# Reading a minibinder interface, mutation by mutation

Our target was a CoA-binding domain-containing protein from Veillonella.

Target sequence: MTPKEALTKKVWAVLGATGRKEKFGYKIYACLRDHGYTVYPVNPNVNEIDGATCYASLHDLPEVPEVVDFVVPEAVGLQALDDCKALGISVVWLQPGADKPAVVAKGKELGLEVIQDCVLVQI

Starting minibinder: QNFPSEEDRAMYDIELANRLSIEFVERMEAEYRAQGLPPLADVSKYAPMWREWLIENGLTELVQ

Every structure and binding effect here was predicted by computation, and none was measured.

## Design 1: E15R

We began in the binder's first helix with E15R. E15 rested against target K23 and F24 and hydrogen-bonded to the F24 backbone.

With E15R, the binder's predicted rank fell far below the incumbent, our best design so far. No reliable bound arrangement emerged. Glutamate can accept a hydrogen bond from a backbone amide and arginine's side chain cannot, so that anchor was probably lost. Target K23 may also have repelled the new positive charge.

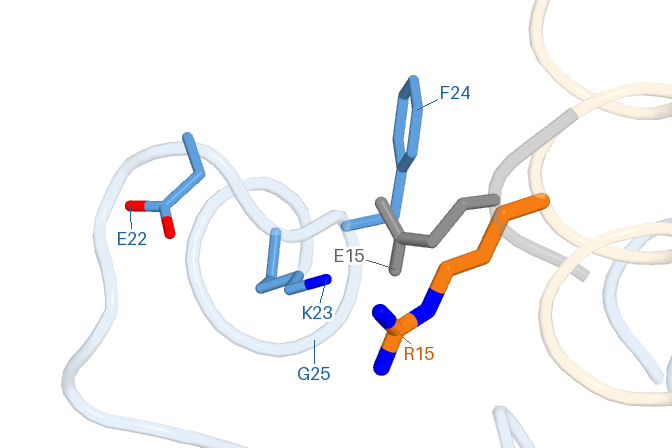
E15R overlaid on the incumbent's pose near target K23 and F24, with the old side chain gray, the new one orange and target residues blue. Only one of the repeated predictions is pictured each time, with dashes for its possible hydrogen bonds; the description keeps to bonds found in a majority of the models.

## Design 2: A17I and R51M

Next came A17I in the first helix and R51M in the second. A17 touched target P96, while R51 formed a salt bridge with target D99.

Should both mutations be made, the prediction ran, recognition of the target would deteriorate sharply. The binder could not be placed with confidence. Crowding at P96 or loss of the salt bridge could have been responsible.

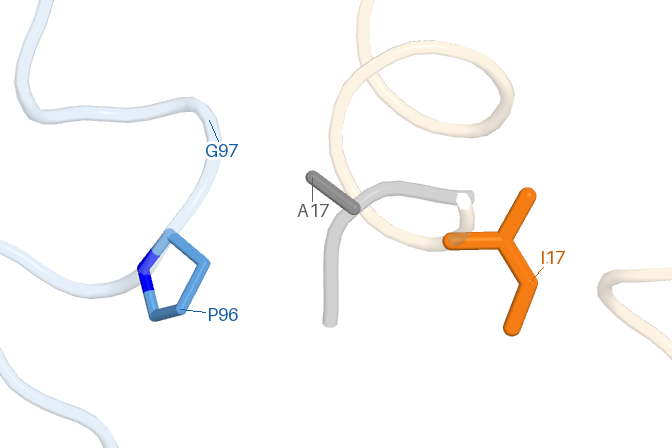
A17I beside target P96 and G97.

## Design 3: E15W and S44L

E15W replaced the glutamate bonded to target F24. S44L, in the second helix, replaced a serine that only grazed target P3, D117 and Q122.

As for this pair, predicted binding was far looser, with no dependable pose. Both designs lacking E15 had now fared badly, which suggested that its hydrogen bond mattered, although S44L may have contributed.

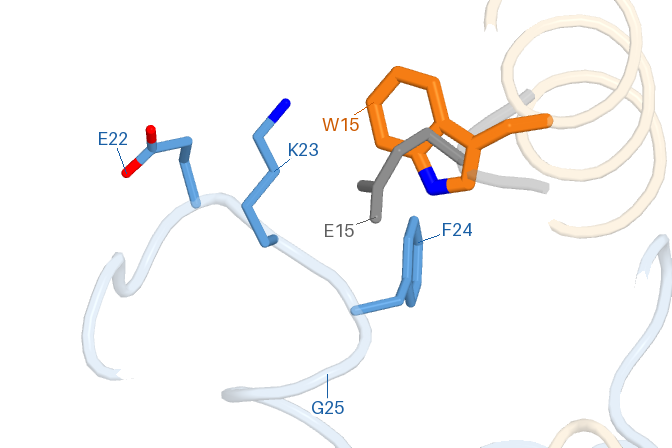
E15W overlaid on the incumbent's pose near target K23 and F24.

## Design 4: Q64F

Q64F took us to the binder's tail, where glutamine brushed target K100 and P101.

With Q64F, the binder was predicted to rank alongside the incumbent. The ring settled against target P101, but a contact from a presumably mobile chain end may have been worth little. Q64 stayed.

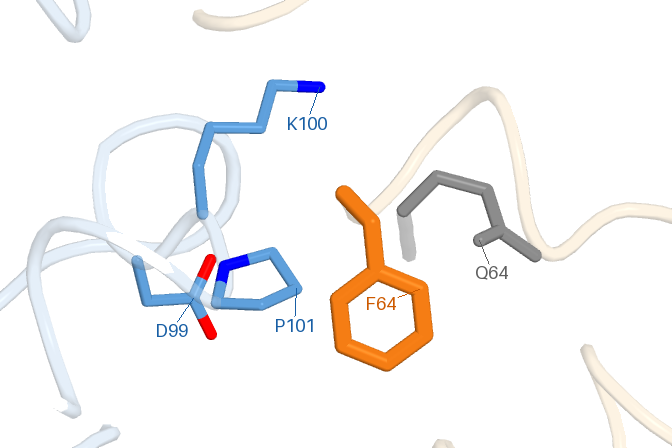
Q64F beside target D99, K100 and P101.

## Design 5: A10Q

Back in the first helix, A10Q lengthened a small side chain that lay against target P73.

Should A10Q be made, recognition was expected to improve, and this design became the incumbent. Q10 kept the P73 contact and reached the backbone of target E74 with a hydrogen bond, a plausible source of the gain. Nearby packing shifted too: binder E7 met target P73, binder M11 met target V72, and binder I14 traded target P73 for A98.

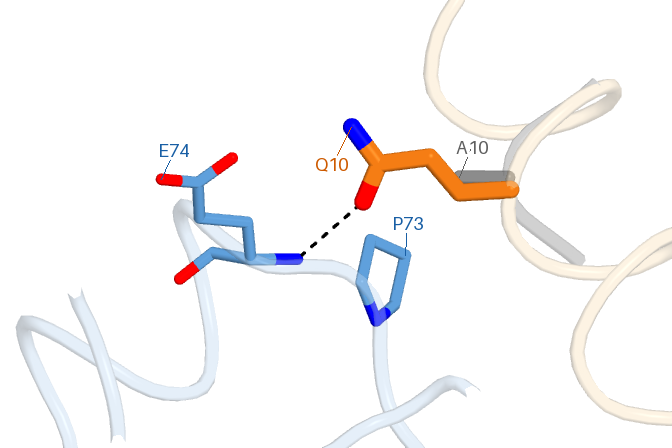
A10Q beside target P73 and E74.

## Design 6: V43R and A47F

V43R and A47F both lay in the second helix. V43 touched target V121, and A47 had no lasting partner.

For these two mutations, modelled binding was far tighter, and both were carried forward. R43 hydrogen-bonded to the backbone of target V121 and, through its own backbone, to target Q122. F47 lay against target Q116 and D117. Binder I22, S44 and W50 also gained contacts with target C118, P3 and P96, respectively. The second helix seemed to have become a fuller binding surface, though neither mutation could be credited alone.

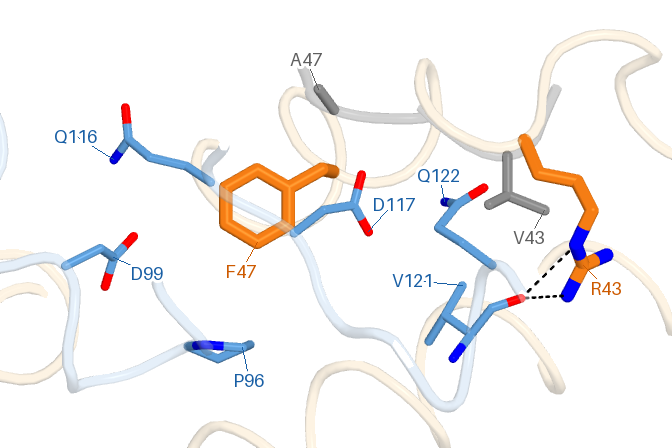
V43R and A47F with target Q116, D117, V121 and Q122.

## Design 7: A17L and N18F

A17L and N18F changed neighbors in the first helix, both touching target P96. N18 also met target F24 and hydrogen-bonded to target Q95 and the P96 backbone.

With both mutations, the binder ranked below the incumbent in the predictions. L17 still touched P96, and F18 spread across target F24, I28, V71, Q95, P96 and C118. But the asparagine's hydrogen bonds were gone, perhaps the main cost. Binder I22 also lost target C118, and binder E61 lost its backbone bond to target K100.

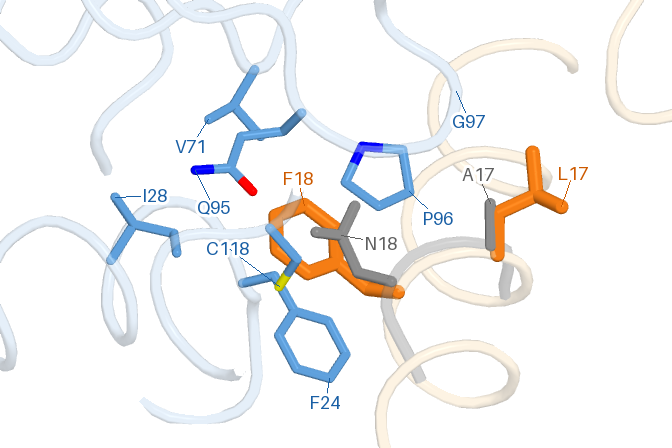
A17L and N18F among target F24, I28, V71, Q95, P96 and C118.

## Design 8: N18F

Now N18F came alone, replacing the asparagine bonded to target Q95 and P96.

Were only this mutation made, recognition was again predicted to deteriorate. The ring made the same broad contacts, and binder I22 again lost target C118. So the decline did not need A17L. Extra hydrophobic contact apparently could not repay the loss of well-placed hydrogen bonds.

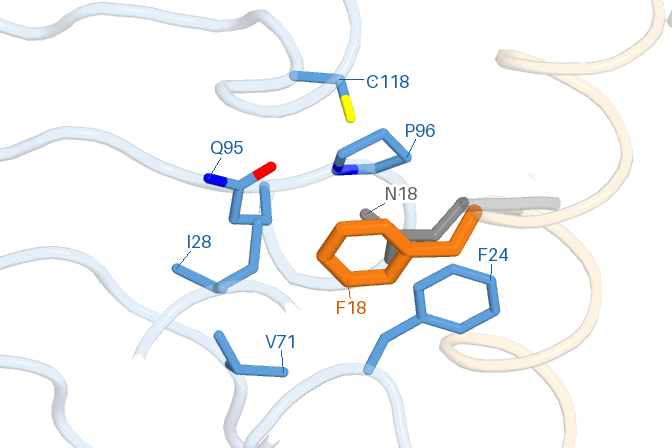
N18F among target F24, I28, V71, Q95, P96 and C118.

## Design 9: E61Q

E61Q removed a charge from the binder's closing loop, at a residue whose backbone hydrogen-bonded to target K100.

As for E61Q, the binder was expected to hold the target much as the incumbent did. The bond survived, as one might expect when it belongs to the backbone, and binder R43 added packing against target V121. The mutation was not kept.

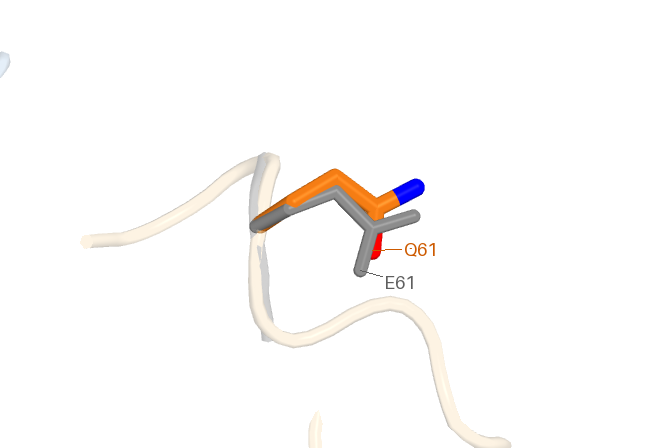
E61Q, with no target residue near enough to be drawn.

## Design 10: D13N and W50F

D13N changed a first-helix residue with no persistent target contact. W50F shrank a second-helix ring that leaned on target P96.

With this pair, the binder's computed rank rose above the incumbent, and both mutations were kept. N13 still had no steady partner, and F50 only skimmed P96, which binder F47 now contacted. Binder E61 lost its bond to target K100, and binder R9 came close to that lysine, positive beside positive. These contacts did not readily explain the gain.

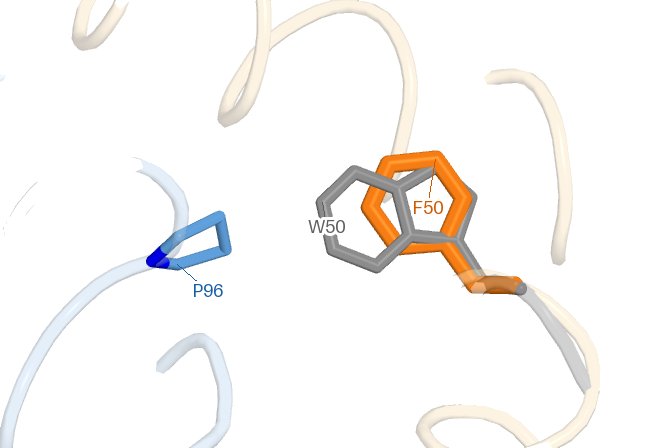
W50F beside target P96.

## Design 11: M11F and R43Y

M11F replaced the methionine lying on target V72 and P73, and R43Y the arginine bonded to target V121 and Q122.

Should both be made, recognition was forecast to deteriorate severely, and no trustworthy complex was found. A rigid ring may have fitted poorly where flexible methionine had, or tyrosine may have failed to replace arginine's bond to V121.

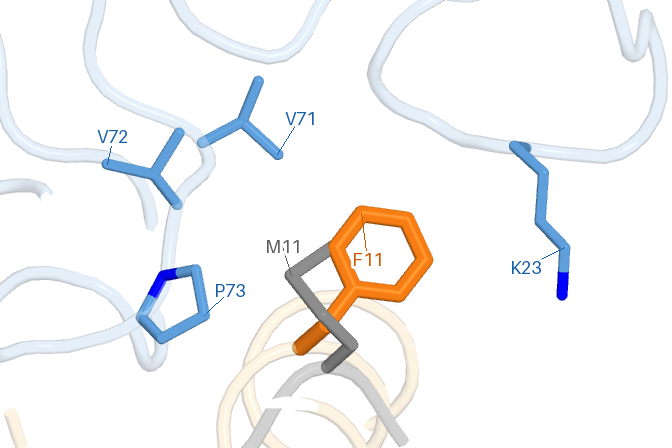
M11F overlaid on the incumbent's pose near target V72 and P73.

## Design 12: S21Y and F47Y

S21Y enlarged a first-helix serine that lightly touched target P96, C118 and V121. F47Y added a hydroxyl to the ring on target P96, Q116 and D117.

Regarding these tyrosines, predicted binding was about as tight as before, and neither was kept. Y21 packed against the serine's neighbors and hydrogen-bonded to target D117. Y47 held its contacts and bonded to target D99, while binder I22 lost target C118. The new bonds may merely have replaced bonds to water.

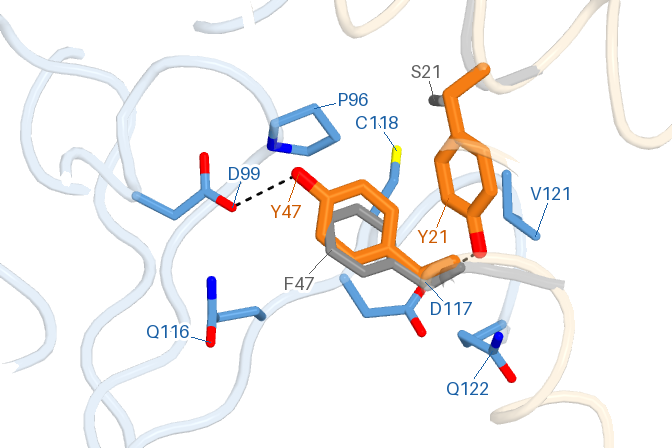
S21Y and F47Y with target P96, D99, D117, C118 and V121.

## Design 13: S21Y and F47R

S21Y returned at the lightly engaged serine, now with F47R replacing the ring on target P96, Q116 and D117.

With these mutations, the binder was predicted to rank level with the incumbent, which stayed. Y21 again bonded to target D117. R47 touched D117 and formed a salt bridge with target D99, but binder R51 lost its own, so one bridge seemingly just replaced another. Binder Q64 exchanged its backbone bond to target K100 for packing against D99 and K100.

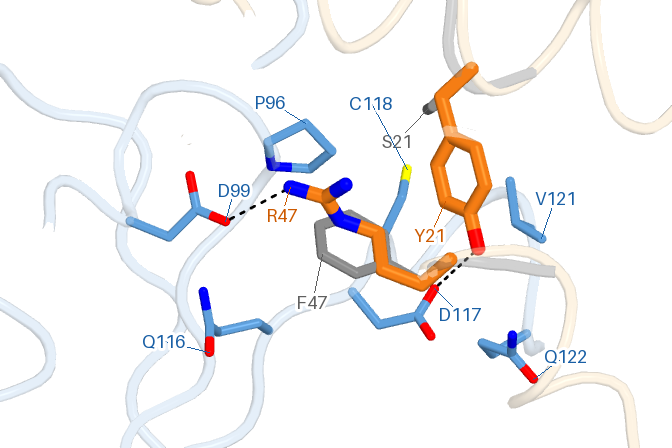
S21Y and F47R with target D99, D117, C118 and V121.

## Design 14: M11R and F50S

M11R put a charge where methionine met target V72 and P73. F50S removed the ring that skimmed target P96.

Were these mutations made, recognition was expected to worsen greatly. No convincing pose emerged. This second setback involving M11 hinted that its nonpolar patch preferred methionine, but losing F50 could also have loosened the binder's own fold.

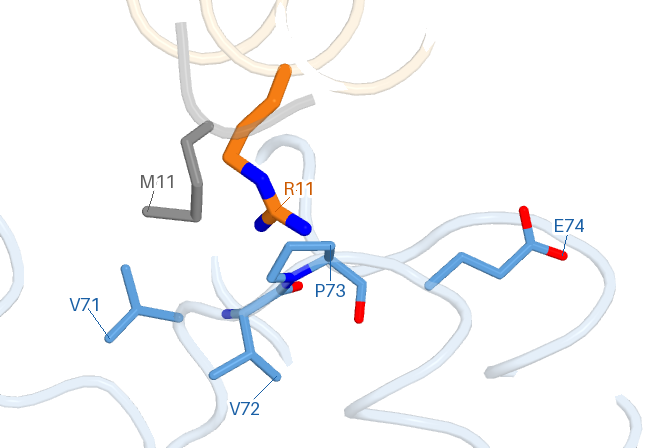
M11R overlaid on the incumbent's pose near target V72 and P73.

## Design 15: S21Y

Here S21Y stood alone, at the serine bordering target P96, C118 and V121.

As for this single mutation, modelled affinity was about unchanged, so S21 stayed. Y21 packed against those residues and bonded to target D117, while binder I22 lost target C118. The gain and loss may have cancelled.

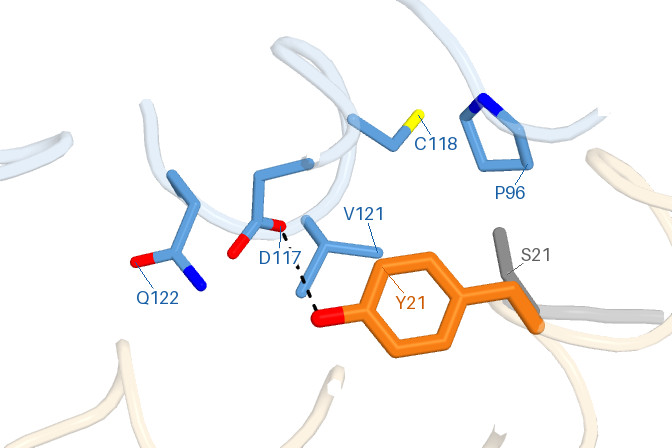
S21Y with target P96, D117, C118 and V121.

## Design 16: R51Y

R51Y replaced the second-helix arginine that paired with target D99.

With R51Y, the binder's predicted standing roughly matched the incumbent's, and R51 was retained. Tyrosine hydrogen-bonded to D99, suggesting that a neutral donor could serve there. Near target K100, binder E61 regained its backbone bond and binder R9 no longer sat close. Binder I22 lost target C118.

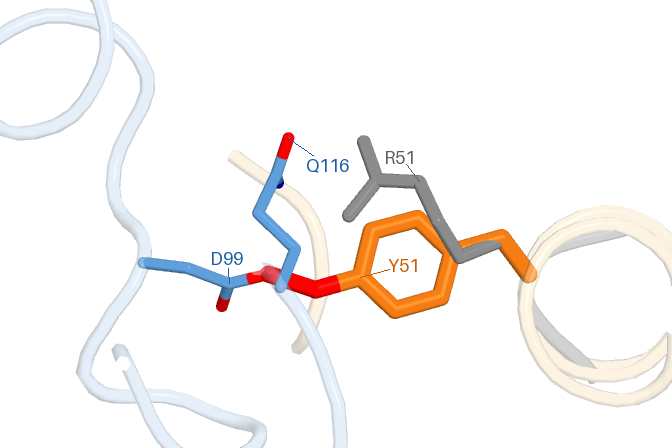
R51Y beside target D99 and Q116.

## Design 17: N18D and R51N

N18D changed the asparagine bonded to target Q95 and P96, and R51N shortened the partner of target D99.

Should both be made, predicted recognition would deteriorate drastically. The binder found no reliable placement. Aspartate, like phenylalanine, cannot donate a side-chain hydrogen bond to the P96 carbonyl, and it would probably have buried a charge. N51 may also have fallen short of D99.

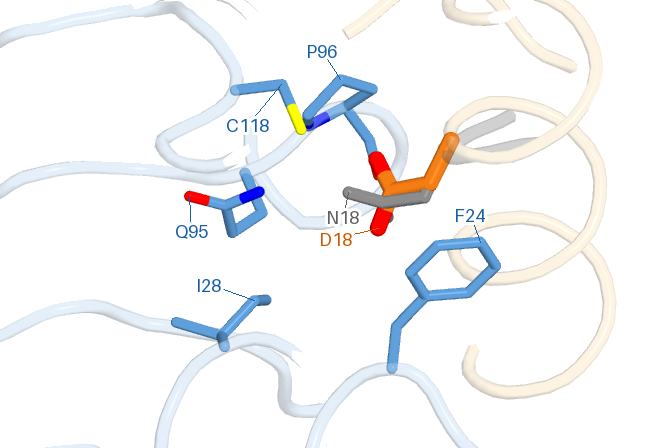
N18D overlaid on the incumbent's pose near target F24, Q95 and P96.

## What the predictions favored

The best overall was design 10, carrying A10Q, D13N, V43R, A47F and W50F. It had a confidently modelled interface and was predicted to bind far better than the start.

Final sequence: QNFPSEEDRQMYNIELANRLSIEFVERMEAEYRAQGLPPLADRSKYFPMFREWLIENGLTELVQ

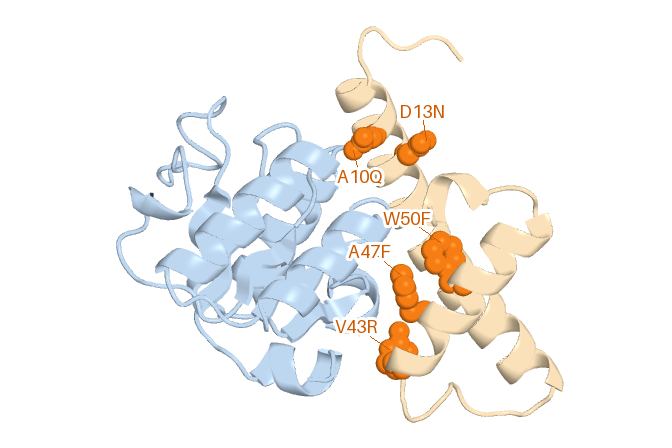
The final complex, with the target pale blue, the binder pale orange and side chains that differ from the start as orange spheres.

So what did this target want? On the binder's first helix, the predictions favored polar side chains that reached the target's backbone: Q10 to E74, E15 to F24, and N18 to P96. Around them, nonpolar M11, I14, A17, I22 and V25 covered target F24, V71 to P73, P96 to A98, and the stretch from C118 to V121. None of those nonpolar positions was varied alone.

On the second helix, they favored R43 and F47 together, an arginine reaching the backbone of target V121 and a ring against target P96, Q116 and D117. Target D99 accepted either arginine or tyrosine at binder position 51 as its partner.

They argued against arginine at binder position 15 and phenylalanine at 18. Less certainly, since these came in pairs, they also disfavored tryptophan at 15, aspartate at 18, isoleucine at 17, and a ring or positive charge at 11. Extra contacts from rings at 21 or 64 brought no predicted gain.